Substitutions in a minibinder against galactosyldiacylglycerol synthase

The target is galactosyldiacylglycerol synthase from Bacteroidota, or possibly one domain of it.

Target sequence: MVKIFDLESDQFIVDLTDEEFAALAEALEEDSIGDVDYYLHVTDVEFIEEQGTSVSLIAKLKAMLEGREDREIRFQRM

Starting binder sequence: QSVAERFERMRAIRAAVRELKARVRREHRELGITSAEELLRRQGPVLAELARRNRFTEEEVRNIFRIIYKKILRVLAQ

The two are predicted to dock like this:
């Protein structure tokens, strides 16, 4: 389970399963060794959606953006 | 706009952001730079080179600059 927080306010946004987080990281080709902050842009969601990714992950990515063009988040593994 | 081109651009943008964030952390800790203006000014030539290599638009460059400025403020607040 991976918790996602707004980077600026530290407010909790959503949980991802380990599988959902792995899919996100693979789609974006991120290696977060030593750094837990993460830049998400609406174009990332569009690209991931076009790849046929699970409906659950797409809904959570849209929730992360909350209608914004972009958002910086941080993640926390449990 | 092709899917492949948009996907590749976002990959390049995230790589540039990651590189510049690492530079900010290193320059603050290893060179002792504590001025936000100086840390930001030092990233300009590097971002310009990355933008030329990756053909970033002016809007993309401004967005990267905004992200890095926020990172600088977080680093200095530590």
């Amino acid at each position: 389970m991976v918790k996602i927080f707004d980077l600026e306010s530290d407010q909790f946004i959503v949980d991802l399963t380990d599988e959902e987080f792995a899919a996100l990281a693979e789609a974006l080709e991120e290696d977060s060794i030593g750094d837990v902050d993460y830049y998400l842009h609406v174009t990332d969601v569009e690209f991931i959606e076009e790849q046929g990714t699970s409906v659950s992950l797409i809904a959570k990515l849209k929730a992360m953006l909350e209608g914004r063009e972009d958002r910086e988040i941080r993640f926390q593994r449990m | 706009q092709s899917v492949a081109e948009r996907f590749e651009r976002m990959r390049a943008i995230r790589a540039a952001v990651r590189e510049l964030k690492a530079r900010v952390r290193r320059e603050h800790r290893e060179l002792g730079i504590t001025s936000a203006e100086e840390l930001l000014r030092r990233q300009g030539p590097v971002l310009a080179e990355l933008a030329r290599r990756n053909r970033f638009t002016e809007e993309e460059v401004r967005n990267i600059f905004r992200i890095i400025y926020k990172k600088i403020l977080r680093v200095l607040a530590q």

Every structure and every effect on binding described here comes from computation rather than experiment.

1. Q: Is predicted binding to the target worse or better with Phe7Asp? A: Worse. In the parent sequence, Phe7 on the binder's first helix rests against target Phe47. With aspartate there, the binder cannot be placed reliably, so the new contacts are unknown. A small, negative side chain is probably a poor match for an aromatic patch on an acidic surface.

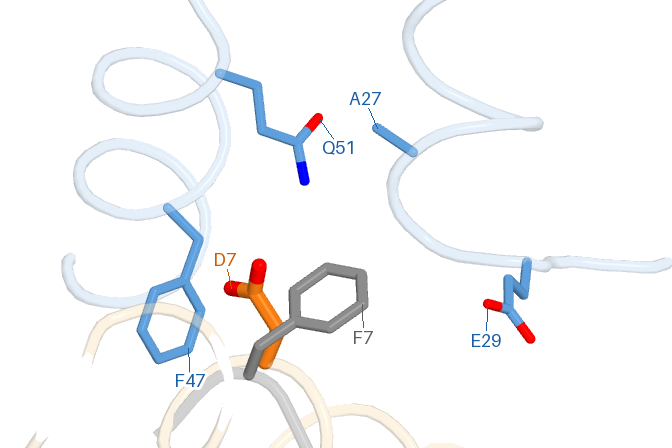
Phe7Asp, overlaid on the parent's pose, near target Ala27, Glu29, Phe47 and Gln51, with the old side chain gray, the new one orange and target residues blue. In every panel, a dashed line is a polar contact in that particular model; the text counts only contacts that most of the models share.

2. Q: Does Arg18Asn+Ile67Arg raise, lower or preserve predicted binding? A: It roughly preserves it. On the first helix, Asn18 only grazes target Glu30, with which Arg18 forms a salt bridge. On the third helix, Arg67 lies against target Tyr39, as isoleucine does. Binder Met10, Asn63 and Arg66 also lose contacts, with target Thr43, Tyr39 and Asp70 respectively. The contacts do not explain why these losses cost so little, and the two substitutions cannot be judged separately.

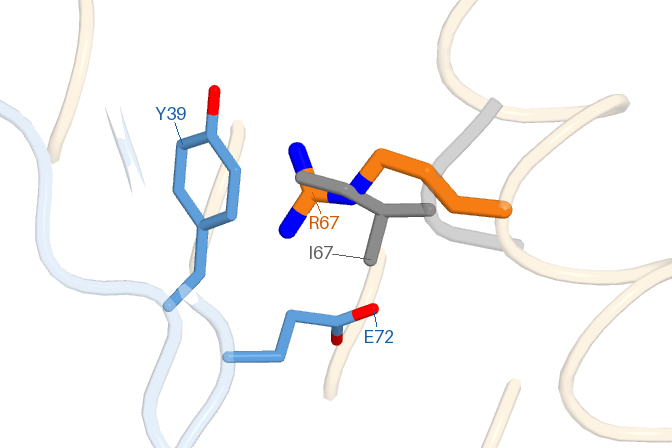
Ile67Arg with target Tyr39 and Glu72.

3. Q: With Glu59Tyr, is modelled binding tightened or loosened? A: Seemingly neither. Glu59, on the binder's third helix, has no lasting contact with the target, and tyrosine merely brushes target Glu69. The position appears too peripheral for the ring to matter.

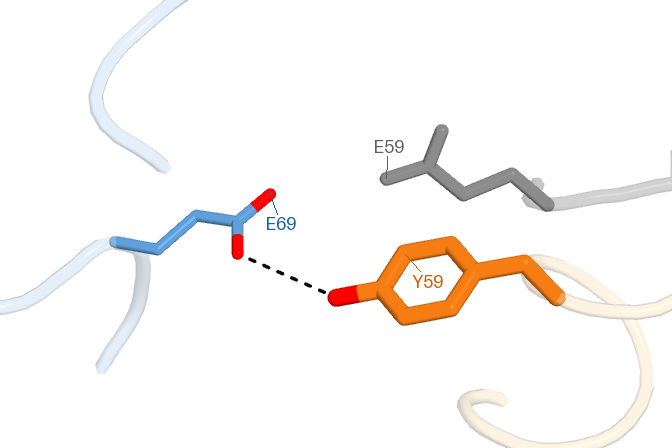
Glu59Tyr with target Glu69.

4. Q: In what direction, if any, would Lys70Asn move predicted binding? A: Upward. Lys70, on the binder's third helix, forms a salt bridge with Glu8 in a target loop, and asparagine replaces this with a hydrogen bond. A shorter, neutral side chain may give up less freedom on binding, though the contacts alone do not establish the cause. This mutant becomes the parent sequence.

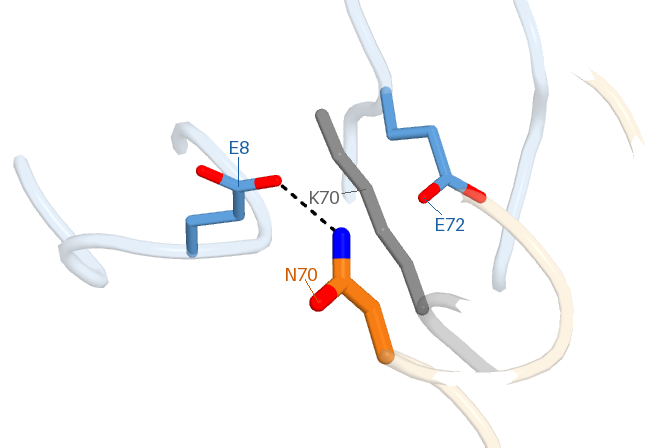
Lys70Asn with target Glu8 and Glu72.

5. Q: Does the Arg11Lys+Asn63Ile mutant gain or lose predicted affinity? A: It gains affinity. On the first helix, Lys11 keeps arginine's salt bridge to target Glu29 and also lies along that side chain. On the third, Ile63 exchanges asparagine's hydrogen bond to target Tyr39 for nonpolar contact with it. Binder Arg6 gains a hydrogen bond to target Thr43, and binder Arg14 settles against target Leu28 and Glu30. Closer packing plausibly helps, but neither substitution can be credited alone. Both are carried forward.

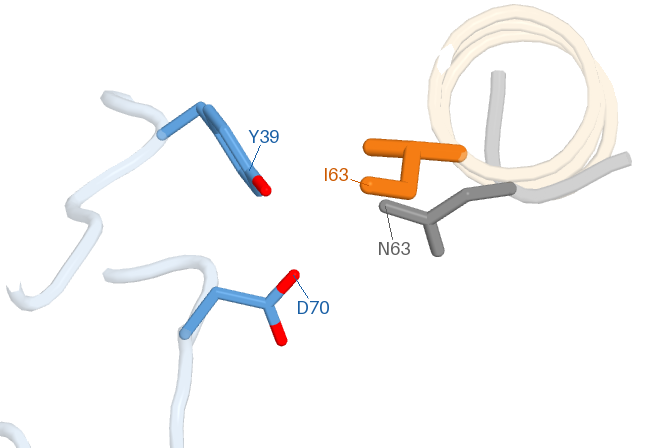
Asn63Ile with target Tyr39 and Asp70.

6. Q: Is the computed effect of Phe7His on affinity positive, negative or null? A: About null. Like phenylalanine, histidine sits against target Asp44 and Phe47, and it adds hydrogen bonds to Asp44 and the backbone of target Ala27. Nearby, binder Arg6 touches target Thr43 but no longer hydrogen-bonds to it, and binder Met10 loses contact with that threonine. The gains and losses seem to cancel, and the parent keeps Phe7.

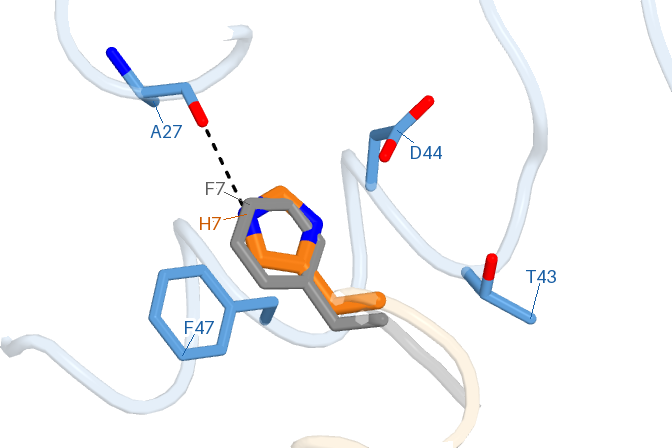
Phe7His with target Ala27, Thr43, Asp44 and Phe47.

7. Q: Is predicted binding worse or better with Val17Ile? A: Better. Val17, on the binder's first helix, makes no consistent contact, whereas isoleucine, one carbon larger, reaches Tyr39 on a target strand. Covering more of this tyrosine apparently outweighs the loss of binder Arg14's packing with target Leu28 and Glu30, and of binder Lys71's salt bridge to target Asp35. Ile17 joins the parent sequence.

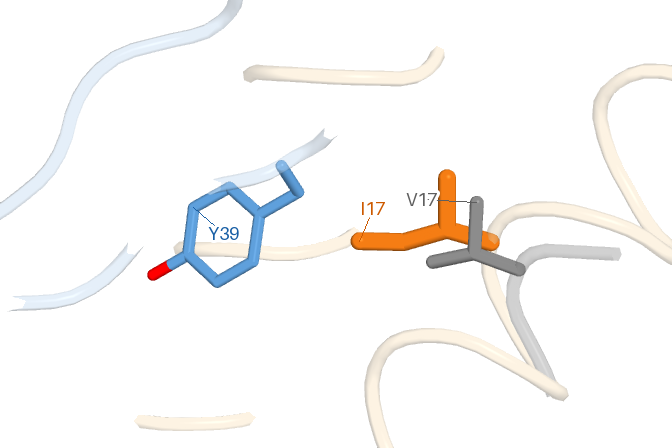
Val17Ile with target Tyr39.

8. Q: Now that the parent carries Ile17, does Phe7His raise, lower or preserve predicted binding? A: It lowers it. Histidine again touches target Asp44 and Phe47 and bonds to the Ala27 backbone, but makes no hydrogen bond to Asp44. The same contacts with target Thr43 are lost, and binder Arg14 gains contacts with target Leu28. In this background the polar ring may recover too little to make up for the more hydrophobic one. Phe7 stays.

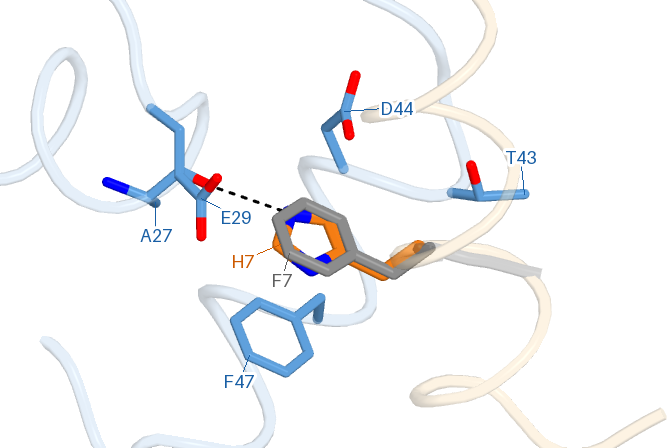
Phe7His with target Ala27, Glu29, Thr43, Asp44 and Phe47.

9. Q: With Lys71His, is modelled binding tightened or loosened? A: Tightened, by the look of it. Lys71, on the binder's third helix, by now only skims target Asp37, and histidine has no persistent partner at all. Elsewhere, binder Phe7 gains contact with target Glu29. Any benefit seems indirect, since the contacts at position 71 do not account for it. His71 is carried forward.

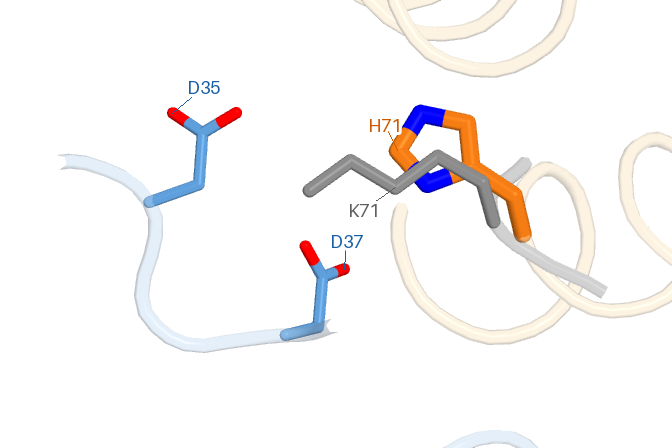
Lys71His with target Asp35 and Asp37.

10. Q: In what direction, if any, would Ile67Thr move predicted binding? A: It stays about where it is. Binder Ile67 touches target Tyr39 and Glu72, while the smaller threonine keeps only Glu72. Binder Asn70 also loses its packing with target Glu8. Other binder residues cover Tyr39, which may make this contact dispensable. The parent retains isoleucine.

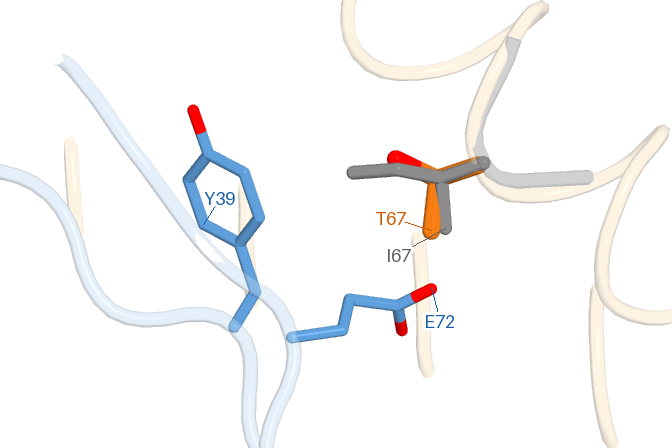
Ile67Thr with target Tyr39 and Glu72.

11. Q: Does the Ile13Val mutant gain or lose predicted affinity? A: Neither; it is essentially unchanged. Ile13, on the binder's first helix, leans on target Tyr39, which the shorter valine hardly reaches. This contact too appears to be a minor one, and the parent is left as it is.

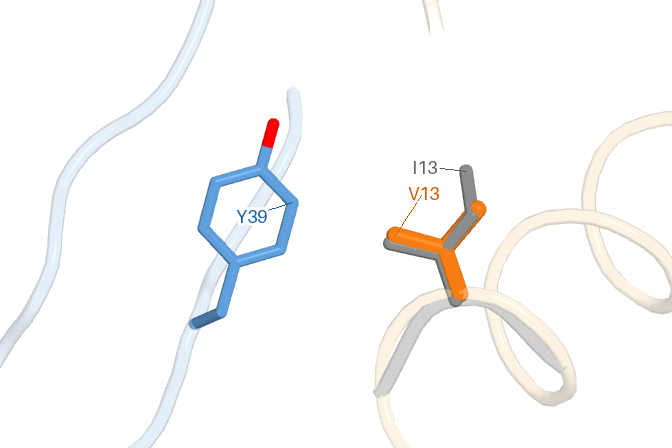
Ile13Val with target Tyr39.

12. Q: With His71 in the parent, is the computed effect of Phe7His on affinity positive, negative or null? A: Negative. Binder Phe7 now nestles among target Leu28, Glu29, Asp44 and Phe47. Histidine keeps only the packing with Phe47, although it hydrogen-bonds to Asp44 and the Ala27 backbone. Binder Arg14 gains contact with target Leu28 but loses a hydrogen bond to target Tyr38, while binder Arg6 loses its bond to target Thr43 and binder Ile13 leaves target Tyr39. Histidine's hydrogen bonds thus seem at best to offset what replacing phenylalanine costs, and here they fall short.

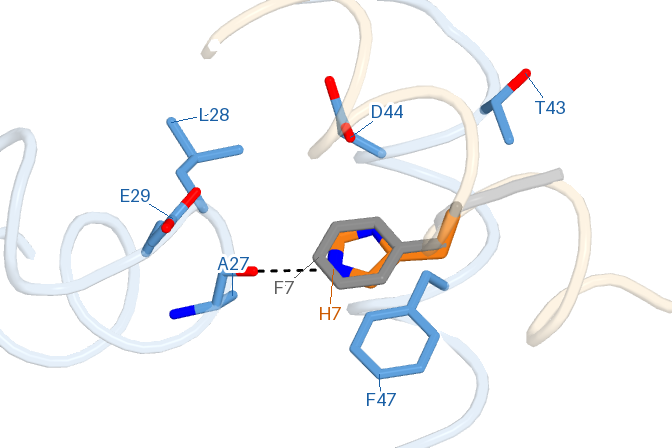
Phe7His with target Ala27, Leu28, Glu29, Thr43, Asp44 and Phe47.

13. Q: Is predicted binding worse or better with Lys11Tyr? A: Much worse. Tyrosine still lies against target Glu29, but offers a hydrogen bond in place of lysine's salt bridge. Binder Phe7 and binder Glu8 both move away from Glu29, and binder Arg6 loses its hydrogen bond to target Thr43. This acidic loop probably needs a positive partner, as both arginine and lysine provide, and the bulky ring may also disturb its neighbors. Lys11 stays.

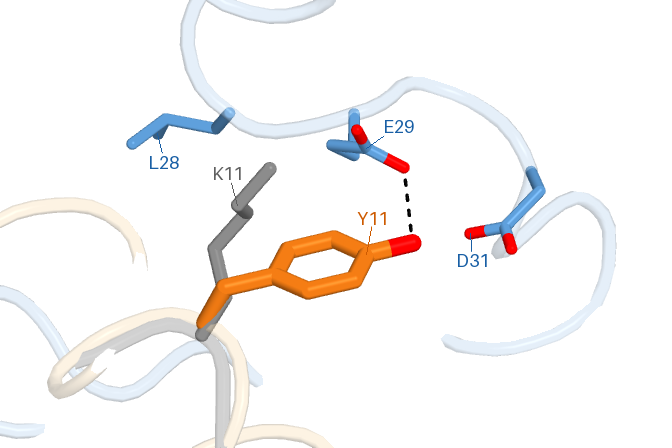
Lys11Tyr with target Leu28, Glu29 and Asp31.

14. Q: Does Arg14Met raise, lower or preserve predicted binding? A: It lowers it greatly. Arg14, on the binder's first helix, lies against target Tyr38 and Tyr39, hydrogen-bonds to Tyr38 and the Tyr39 backbone, and forms a salt bridge with target Asp44. Methionine keeps the packing but none of the polar links. Binder Phe7, Ile13 and Asn70 also lose contacts, with target Glu29, Tyr39 and Glu8 respectively. Arginine's charged tip, able to donate several hydrogen bonds at once, appears to anchor the interface, and the parent keeps it.

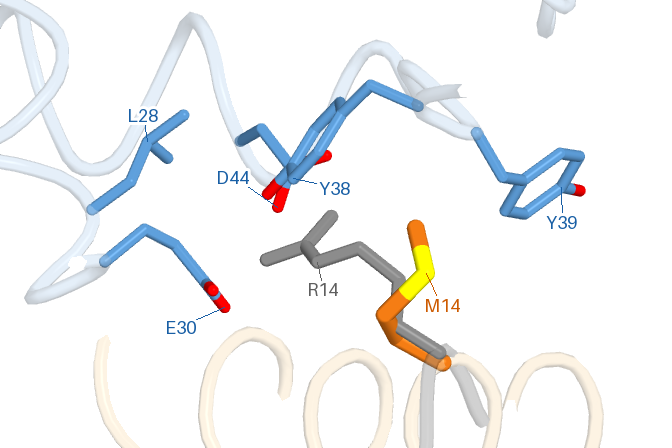
Arg14Met with target Leu28, Glu30, Tyr38, Tyr39 and Asp44.

15. Q: With Arg6Thr, is modelled binding tightened or loosened? A: Loosened, by the look of it. Arg6, early in the binder's first helix, hydrogen-bonds to Thr43 and forms a salt bridge with Glu46, both on a target helix. Threonine simply touches Thr43, presumably lacking the reach and charge to do more. Arg6 is retained.

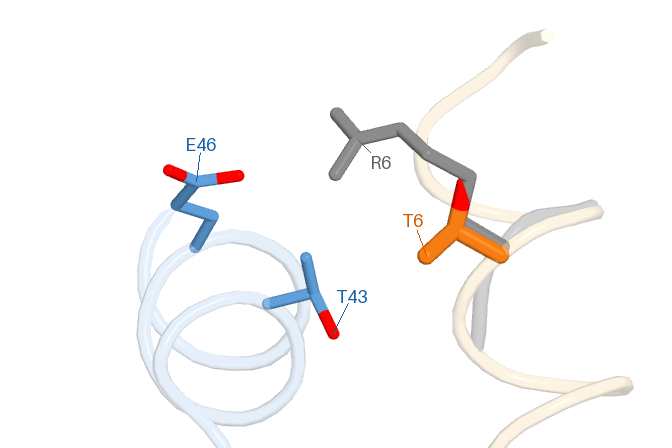
Arg6Thr with target Thr43 and Glu46.

16. Q: In what direction, if any, would Glu8Asp in the binder move predicted binding? A: In no clear direction. Binder Glu8, on the first helix, sits near target Glu29, where the two negative charges could repel. The shorter aspartate stays clear of the target without evident benefit, suggesting that any repulsion is mild. The parent keeps Glu8.

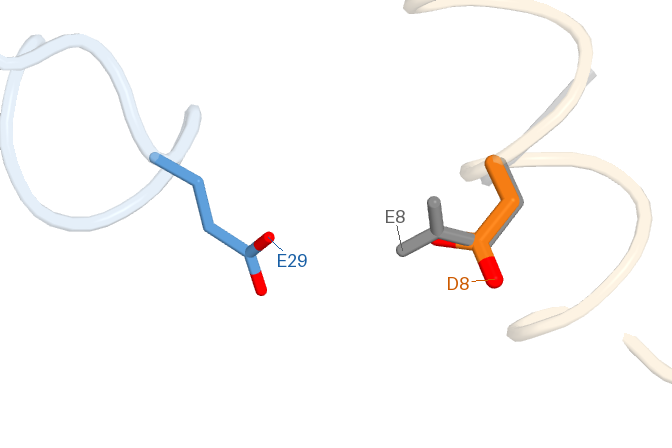
Binder Glu8Asp with target Glu29.

The best design overall carries Arg11Lys+Val17Ile+Asn63Ile+Lys70Asn+Lys71His. It is predicted to bind far better than the starting binder, with a confidently modelled interface.

Final binder sequence: QSVAERFERMKAIRAAIRELKARVRREHRELGITSAEELLRRQGPVLAELARRNRFTEEEVRIIFRIIYNHILRVLAQ

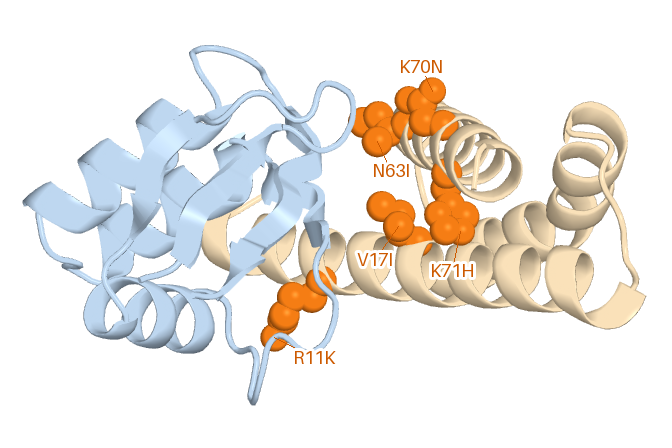
The final complex, with the target pale blue, the binder pale orange and side chains that differ from the start shown as orange spheres.

Against this target, the predictions favor a binder whose first helix sets positive side chains against the acidic residues and hydrophobic ones against the aromatic residues. The strongest preferences are for arginine at binder position 14, tying together target Tyr38, Tyr39 and Asp44, and a positive residue such as lysine at 11, facing target Glu29. Arginine is also favored at 6, for target Thr43 and Glu46, and phenylalanine at 7, beside target Phe47.

Around target Tyr39, the predictions favor nonpolar cover from isoleucine at binder position 17, and perhaps at 63, which changes only as part of a pair. Binder positions 13 and 67 tolerate smaller residues, and 8 and 59 are indifferent to the changes tried. Positive charge is not needed everywhere, since asparagine at 70 and histidine at 71 are both preferred to lysine. The changes to avoid are those that remove the charge at binder positions 6, 11 or 14, or put a polar or acidic side chain in place of Phe7.